# Side-chain swaps in a nanobody against a DUF2019 protein

The target is a DUF2019 domain-containing protein from Hyphomicrobiales. The site addressed here is mostly helical, with aromatic side chains projecting from nearby loops.

Target sequence: MILSKMPLDKLVDRFEKSCLEQYDASMNFNNSRYNRAFDAMMAVANELRSRPGDQRRSLVSLYDHPNEQVRLKAAIHTLALFSDDAREVLQKLVDDRIFPQSADASGMLRGLDEGTYVPE

Starting nanobody: QVQLVESGGGLVQAGGSLRLSCAASGFTFSTAVMHWYRQAPGKEREWVAAIEGGGGITHYADSVKGRFTISRDNAKNTVYLQMNSLKPEDTAVYYCNVVLRAYGGHRDDYWGQGTQVTVSS

Folding the sequences together gives this model.
């Protein structure tokens, strides 16, 4: 199915699945598989962004997901919409020391604070 | 070009200590998460320790917690692994590793050539 015709709930499911694939690929040191899953996730995020009202807002439902990679990516891709809430999700990953996602979250927070990363 | 060069390995008796170094170049060291891995003969490579950029937060595998200390010197672009109370099961080739990605982007892993640590009974 073409992403532009996919229902919102299916897009969120696809985002989740691509994050879970990133997680599994990283645990197996498989960069090619990780990067393909990352590209698939980005395609979904871009489609959500392009929909009226910026439907990346639907990713907020993933903030309490049991998988830390899903929580990490949901927070990152909602920073432009819900800065405080997304930062809180990132900060919790750091505080709970859920490595390696906590290191990615720490790097994002630093980039946001220093202005070297500007969410769009 | 990313380069990672480990040094400081050698032969040591059980209970002894060694300090490994990894000199890094070709990337922004101060913000990168640096890792140590090890691989014993006939075993899969296993993660040992990591140190984050910025705040210097450290992480350890359970098998080395309390005995090994990872540290970094950003002025020298060097990461260290202080290994105390060494056991024969710590015998392995130790590898320095960095995973580079900009703010959750594509992933690139880089590895050093490794340095041998041998712990005798």
């Amino acid at each position: 199915m073409i992403l532009s015709k996919m229902p919102l709930d299916k897009l969120v499911d696809r985002f989740e699945k691509s994050c879970l694939e990133q997680y599994d690929a990283s645990m197996n040191f498989n960069n090619s598989r990780y990067n393909r899953a990352f590209d698939a996730m980005m395609a979904v995020a871009n489609e959500l962004r392009s929909r009226p009202g910026d439907q990346r807002r639907s990713l907020v439902s993933l903030y309490d997901h049991p998988n830390e990679q899903v929580r990490l990516k949901a927070a990152i891709h909602t920073l432009a919409l819900f800065s405080d809430d997304a930062r809180e999700v990132l900060q919790k990953l750091v505080d709970d020391r859920i490595f390696p996602q906590s290191a990615d979250a720490s790097g994002m927070l630093r980039g946001l604070d220093e202005g070297t990363y500007v969410p769009e | 070009q990313v380069q990672l060069v480990e040094s400081g390995g050698g032969l040591v008796q059980a209970g002894g200590s060694l300090r490994l170094s990894c000199a890094a170049s070709g990337f922004t060291f101060s913000t990168a998460v640096m890792h140590w891995y090890r691989q014993a003969p006939g075993k899969e490579r296993e993660w040992v320790a990591a140190i984050e950029g910025g705040g210097g937060i450290t992480h350890y595998a359970d098998s080395v917690k309390g005995r090994f200390t990872i540290s970094r010197d950003n002025a020298k672009n060097t990461v260290y692994l202080q290994m105390n109370s060494l056991k024969p099961e710590d015998t392995a080739v130790y590898y320095c590793n960095v995973v580079l990605r900009a703010y959750g982007g594509h992933r690139d892993d880089y590895w050093g050539q490794g340095t041998q640590v041998t712990v005798s009974s």

Residues are numbered sequentially along each chain, not by an antibody scheme. At the start, binder Val33, His35, Trp47, Ala50 and His59 surround target Phe99. The binder's third complementarity-determining region (CDR3) spans two target patches, one around Asn31 to Asp39 and another around Asp104 to Tyr117. Every structure and binding effect described here is computed, not measured.

Each candidate is compared with the parent sequence, meaning the best design up to that point.

## V33L and G105S

Should we worry that V33L with G105S might wreck binding? No, predicted binding stays about level, and the parent sequence is kept.

In CDR1, the longer Leu33 lies against target Ala103, whereas valine meets Phe99. In CDR3, Ser105 only grazes target Tyr34 and Phe38, as glycine does. Hydrogen bonds from binder Tyr103 to target Thr116 and from the binder's Gly104 backbone to target Lys73 disappear, suggesting that neither is essential.

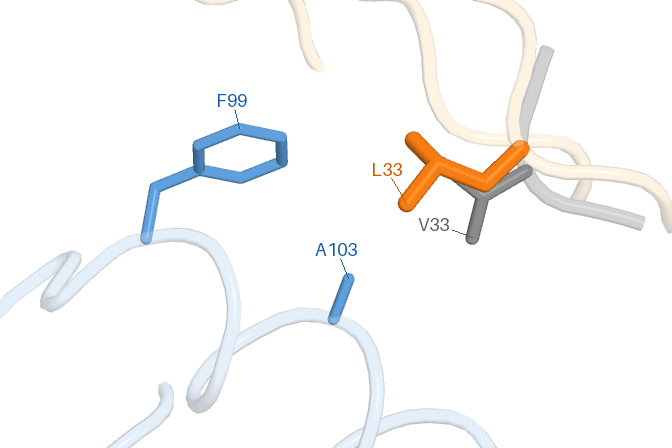
V33L is shown with the old side chain in gray, the new one in orange, and target Phe99 and Ala103 in blue. Only one of the repeated predictions is pictured each time, with dashes for its possible hydrogen bonds; only those that persist from model to model count as bonds in the text.

## Y103W

After Y103W, does the nanobody bind more or less avidly? Less avidly, the prediction says, so the swap is dropped.

Tyr103 in CDR3 rests against target Gly107, Met108, Gly111, Thr116 and Tyr117 and hydrogen-bonds to Thr116. Tryptophan keeps only Gly107 and Met108. The target's glycines probably leave a shallow surface that the broader ring fits poorly.

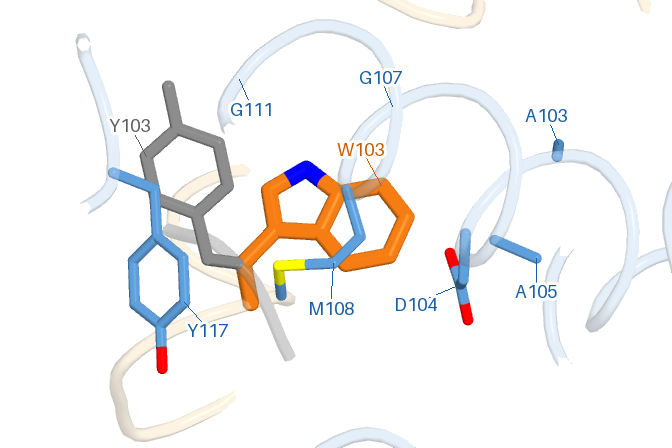
Y103W is shown near target Gly107, Met108, Gly111 and Tyr117.

## D109Q

What should we expect D109Q to do to binding strength? Probably nothing: it is modelled as level with the parent sequence, which stays.

This CDR3 swap removes a negative charge and trades contact with target Asn31 for Tyr34. The nanobody also sits differently, so the tie says little about that exchange alone.

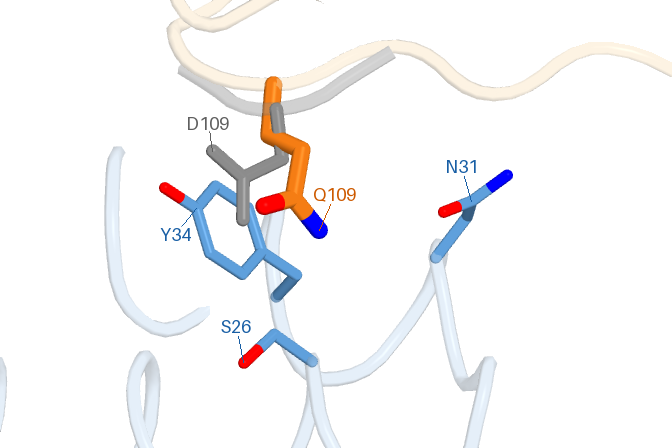
D109Q is shown near target Ser26, Asn31 and Tyr34, with the old binder laid onto the new pose.

## G55T

Is the G55T candidate a better binder than the parent sequence? Yes, it is predicted to be, and it becomes the new parent sequence.

Gly55 in CDR2 has no steady partner, and threonine only brushes target Ser106. Elsewhere, binder His106 gains packing against target Asp39, while binder Tyr103 leaves target Gly107. These small shifts hardly explain the gain; replacing a flexible glycine may steady the loop.

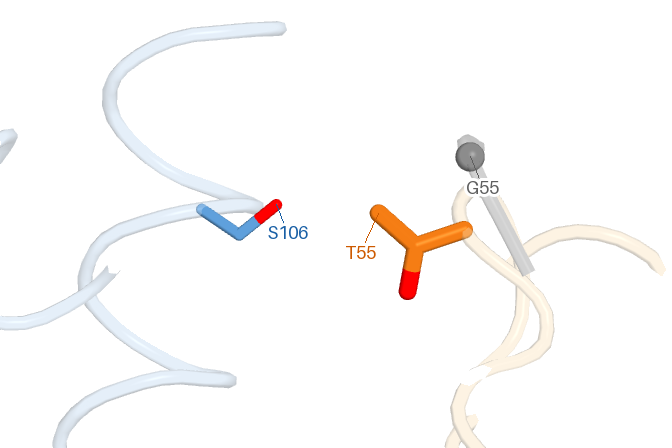
G55T is shown beside target Ser106.

## T55I

Would T55I bind less well than the parent sequence? No, it is expected to bind about as well, and Thr55 stays.

Isoleucine loses the light touch on target Ser106, and binder Glu52 replaces Trp47 against target Phe99. Threonine's hydroxyl therefore seems unnecessary. Both residues branch close to the backbone and could restrain CDR2 similarly.

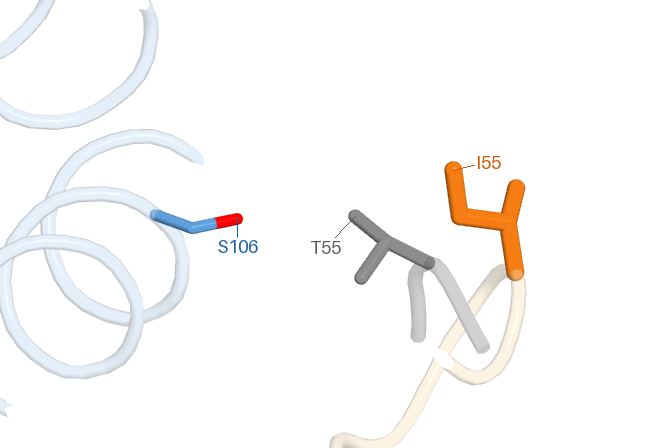
T55I is shown beside target Ser106.

## Y103L

Is there reason to fear that Y103L ruins binding? No, computed binding is about the same, though the swap is not adopted.

Leucine touches target Gly107 and Tyr117, giving up Met108, Gly111 and the Thr116 hydrogen bond. Binder His106 and Arg107 also shed some contacts. An aromatic ring appears optional here. Leucine, unlike tryptophan, keeps target Tyr117, which may matter more.

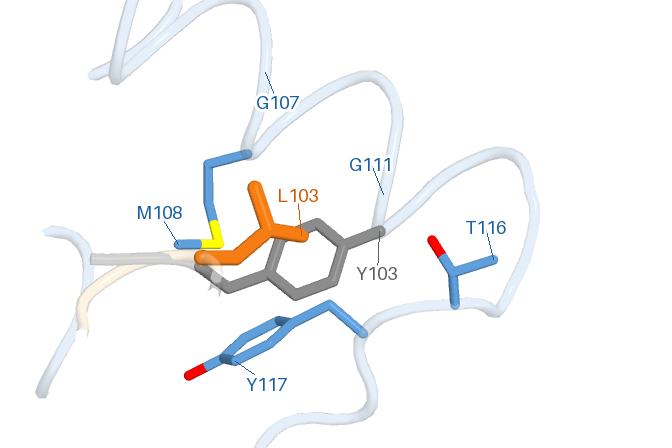
Y103L is shown with target Gly107, Met108, Gly111, Thr116 and Tyr117.

## A50P and R107Q

Do A50P and R107Q make binding tighter or looser? Looser, by prediction, and neither is kept.

Pro50 in CDR2 still meets target Phe99. In CDR3, Gln107 preserves arginine's contacts with target Asn31, Tyr34 and Asn35, but its side chain hydrogen-bonds to Asn31 instead of Ser26. CDR2 gains contacts with target Ser102 and Arg97, while binder His106 loses packing against target Asp39. Either proline's backbone constraint or the lost positive charge could be responsible.

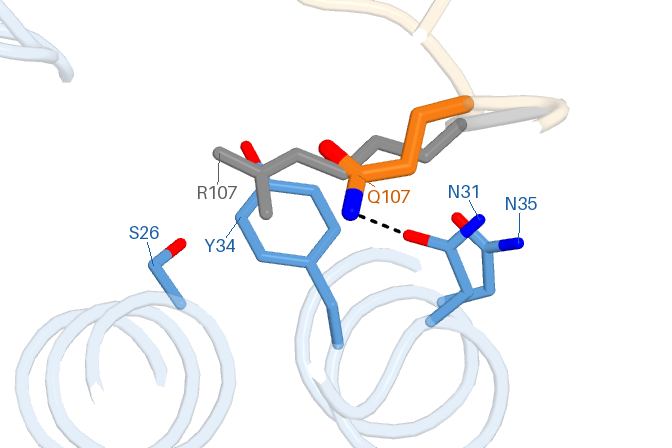
R107Q is shown with target Ser26, Asn31, Tyr34 and Asn35.

## V33F and Y103I

What would V33F with Y103I do to binding strength? They are predicted to weaken it greatly, so the parent sequence stands.

Binder Phe33 still reaches target Phe99, but binder Ile103 holds only target Met108, losing Gly111, Thr116 and Tyr117. Binder Glu52 and His106 lose some packing too, although Arg107 gains a salt bridge to target Asp104. Isoleucine may fit the shallow patch less well than leucine, but the added bulk in CDR1 could also hurt.

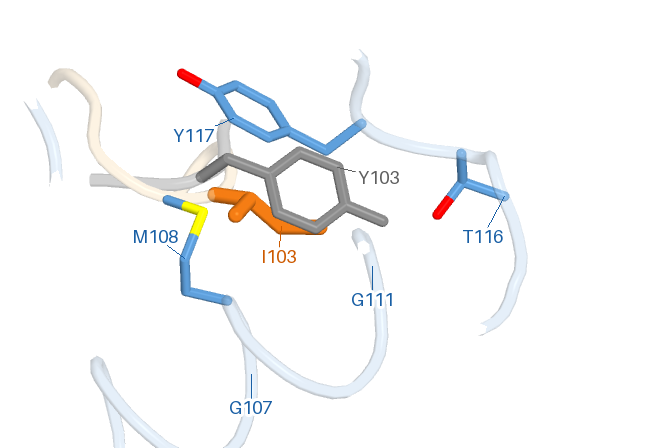
Y103I is shown with target Gly107, Met108, Gly111, Thr116 and Tyr117.

## H106N

Does H106N make a better binder than the parent sequence? No, it is modelled as a poorer one and is set aside.

His106 in CDR3 lies against target Asn35, Phe38 and Asp39 and hydrogen-bonds to Asp39. The shorter asparagine keeps Asn35 and Phe38 but misses the aspartate, a plausible cause of the decline. Binder Tyr103 also loses target Gly111 and Thr116.

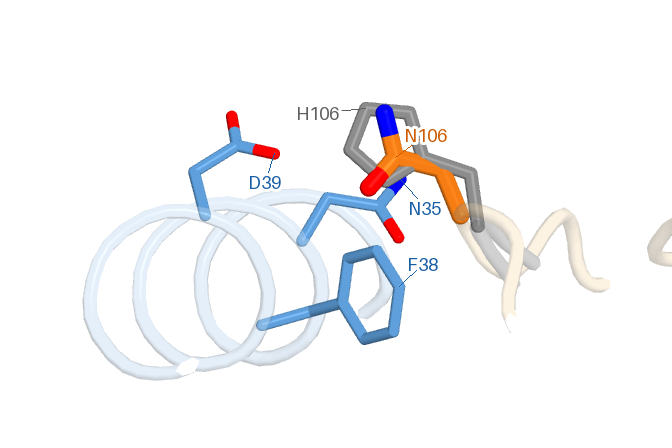
H106N is shown with target Asn35, Phe38 and Asp39.

## Y103F and D109W

Would the candidate with Y103F and D109W bind less well? Yes, according to the prediction, and both swaps are discarded.

Binder Asp109 touches only target Asn31, whereas tryptophan spreads over Ser26, Phe29, Asn30, Asn31 and Tyr34. However, binder Phe103 has no lasting contact, and the backbone bond to target Lys73 is lost. CDR3 may be gaining one patch at the other's expense, though the swaps' effects cannot be separated.

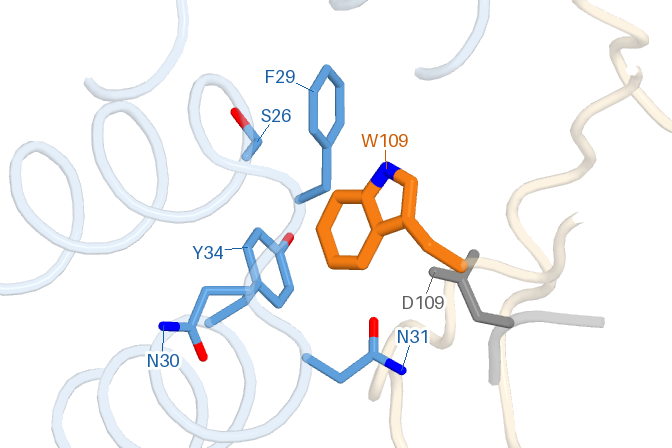
D109W is shown with target Ser26, Phe29, Asn30, Asn31 and Tyr34.

## R101K and Y103K

Should we worry about binding after R101K and Y103K? Yes, it is predicted to worsen sharply, and the parent sequence stays.

Before the swaps, Arg101 in CDR3 forms a salt bridge with target Asp104, and binder Tyr103 covers target Met108 and Tyr117. The candidate cannot be placed reliably, so its contacts are unknown. A charged lysine may be unwelcome on that largely nonpolar patch.

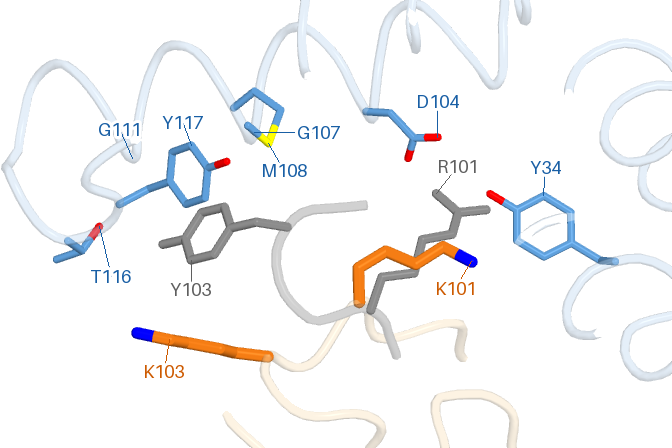
R101K and Y103K are laid onto the earlier pose near target Asp104, Met108 and Tyr117.

## H106Q and R107S

After H106Q and R107S, is binding more or less avid? Far less avid, as computed, so neither swap is carried forward.

No dependable binding arrangement emerges. Binder His106 and Arg107 hydrogen-bond to target Asp39 and Ser26 and lie against Phe38 and Tyr34, so replacing both plausibly removes a main anchor of CDR3.

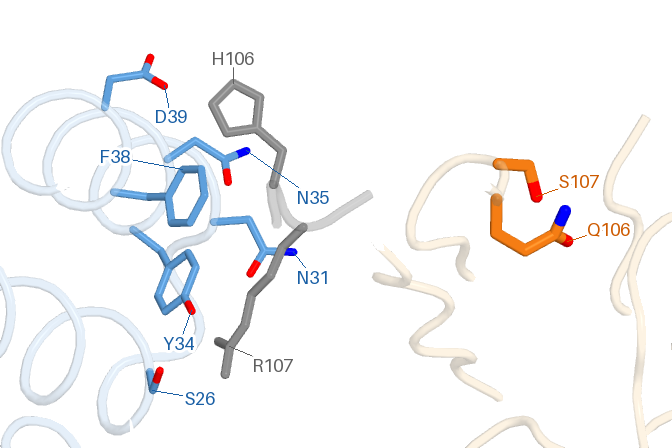
H106Q and R107S are laid onto the earlier pose near target Ser26, Tyr34, Phe38 and Asp39.

## G105L and R107V

What effect should we expect from G105L with R107V? Much weaker predicted binding, which leaves the parent sequence in place.

The placement is too uncertain to give contacts. Leucine might crowd target Tyr34 and Phe38, which binder Gly105 skims, while valine lacks arginine's reach and side-chain hydrogen bonding.

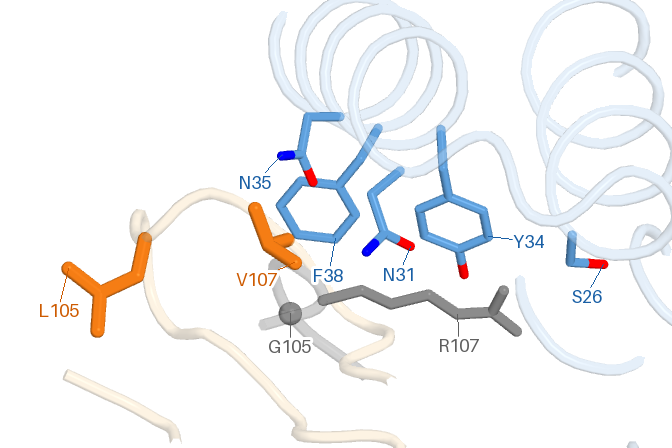
G105L and R107V are shown with target Ser26, Asn31, Tyr34, Asn35 and Phe38.

## H106S

Is the H106S candidate better than the parent sequence? No, it is predicted to bind far more poorly and is dropped.

This swap alone leaves the nanobody without a trustworthy placement. Serine is probably too short to replace histidine's packing against target Phe38 or its bond to Asp39.

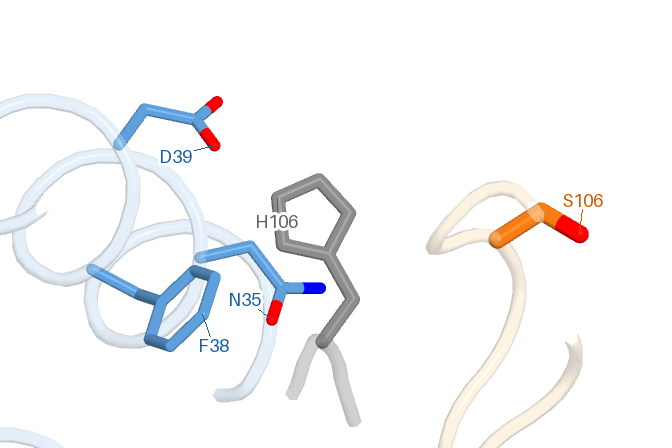
H106S is laid onto the earlier pose near target Asn35, Phe38 and Asp39.

## G54I and I57Y

Would G54I with I57Y bind less well than the parent sequence? No, it is expected to bind better, and both swaps are carried forward.

In CDR2, Gly54 and Ile57 only graze target Arg110 and Arg97, respectively. Now isoleucine settles against target Ser106 and Arg110, and tyrosine against Arg97. Arginine's long stem and flat tip offer good surfaces for such side chains. Binder Glu52 also gains target Phe99, which binder Trp47 leaves, and a hydrogen bond to target Ser102. Fuller packing probably helps, but neither swap can be credited alone.

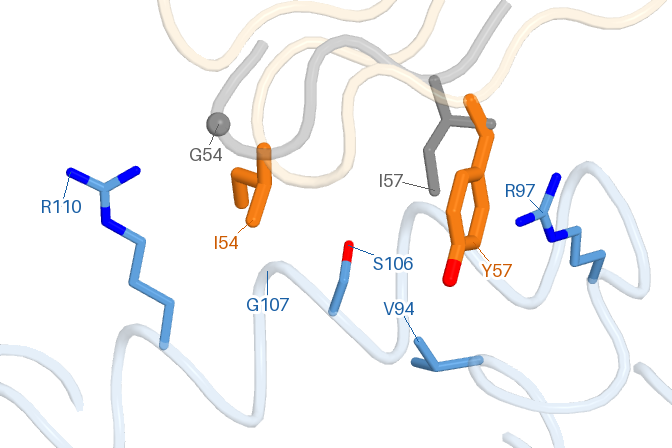
G54I and I57Y are shown with target Val94, Arg97, Ser106 and Arg110.

## R101S and D108E

Is there cause to fear that R101S and D108E wreck binding? No, they are predicted to enhance it greatly, and this candidate becomes the parent sequence.

Neither new CDR3 residue holds the target steadily. Binder Arg101's salt bridge to target Asp104 goes, as do contacts from binder positions 107 to 109 with target Asn31. In return, binder Tyr57 hydrogen-bonds to the backbone of target Val94, the binder's Gly104 backbone bonds to target Tyr34, and binder Glu52 presses against target Ser102. The benefit seems indirect, perhaps from better seating of the loops, and could come from either swap.

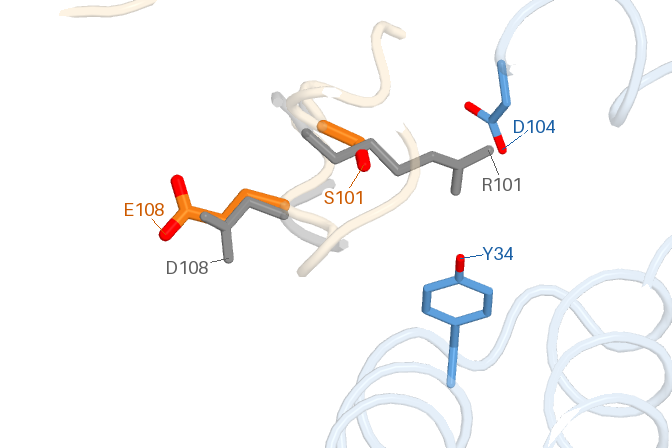
R101S and D108E are shown with target Tyr34 and Asp104.

## H35I and H106N

After H35I and H106N, does the nanobody bind more or less avidly? Apparently neither: predicted binding is about unchanged, and the parent sequence stays.

In CDR1, Ile35 gives up histidine's contact with target Phe99. Binder Asn106 meets target Asn35 and Phe38 and this time also hydrogen-bonds to Asp39. That may explain why it is tolerated here, although the parent sequence and the accompanying swap differ too.

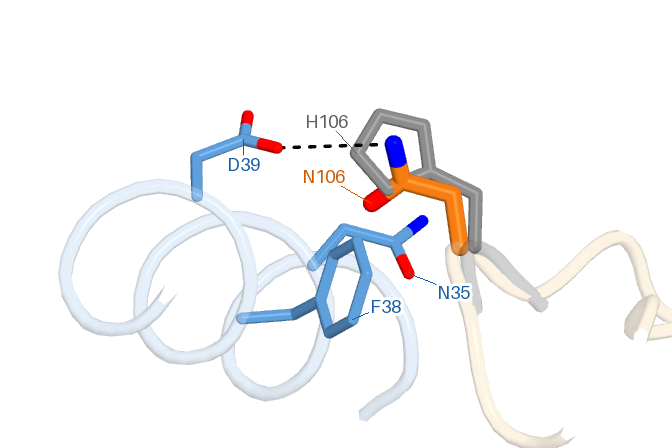
H106N is shown with target Asn35, Phe38 and Asp39.

## What this target wants from a binder

The best design carries G54I, G55T, I57Y, R101S and D108E. It is predicted to bind far better than the start, with a confidently modelled interface.

Final sequence: QVQLVESGGGLVQAGGSLRLSCAASGFTFSTAVMHWYRQAPGKEREWVAAIEGITGYTHYADSVKGRFTISRDNAKNTVYLQMNSLKPEDTAVYYCNVVLSAYGGHREDYWGQGTQVTVSS

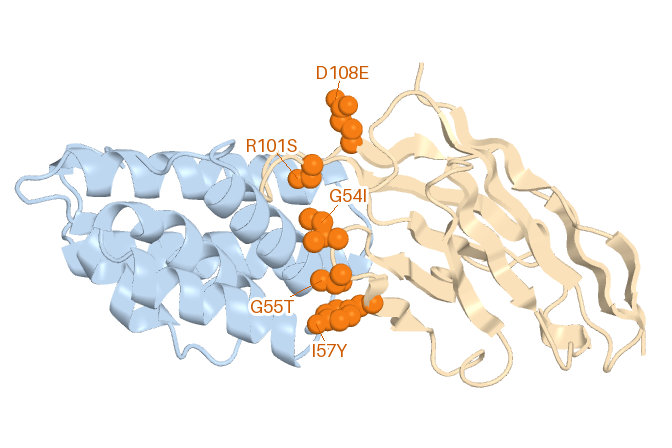
The final complex shows the target in pale blue, the binder in pale orange, and side chains that differ from the start as orange spheres.

The predictions favor a CDR3 that holds both target patches. Binder position 106 wants a hydrogen-bond donor that reaches target Asp39 while resting on Phe38, most dependably histidine. Arginine suits binder position 107, where it ends up engaging target Ser26, Asn31, Tyr34, Asn35 and Asp104, though it is only ever replaced alongside another swap. At binder position 103, tyrosine or leucine keeps contact with target Tyr117.

In CDR2, the predictions favor threonine or isoleucine over glycine at 55, and Ile54 with Tyr57 against target Arg110 and Arg97. Binder Val33, His35, Ala50, Glu52 and His59 enclose target Phe99, while framework Tyr37 and Trp47 meet target Phe29. Binder Ser101 with Glu108 is favored despite neither making steady contact.

The predictions argue against tryptophan at binder position 103 and serine at 106. Paired swaps also cast doubt on isoleucine, phenylalanine or lysine at 103, bulk at 105 and shorter residues at 107. An extra salt bridge or broader local packing does not seem to pay when another part of CDR3 loses its hold.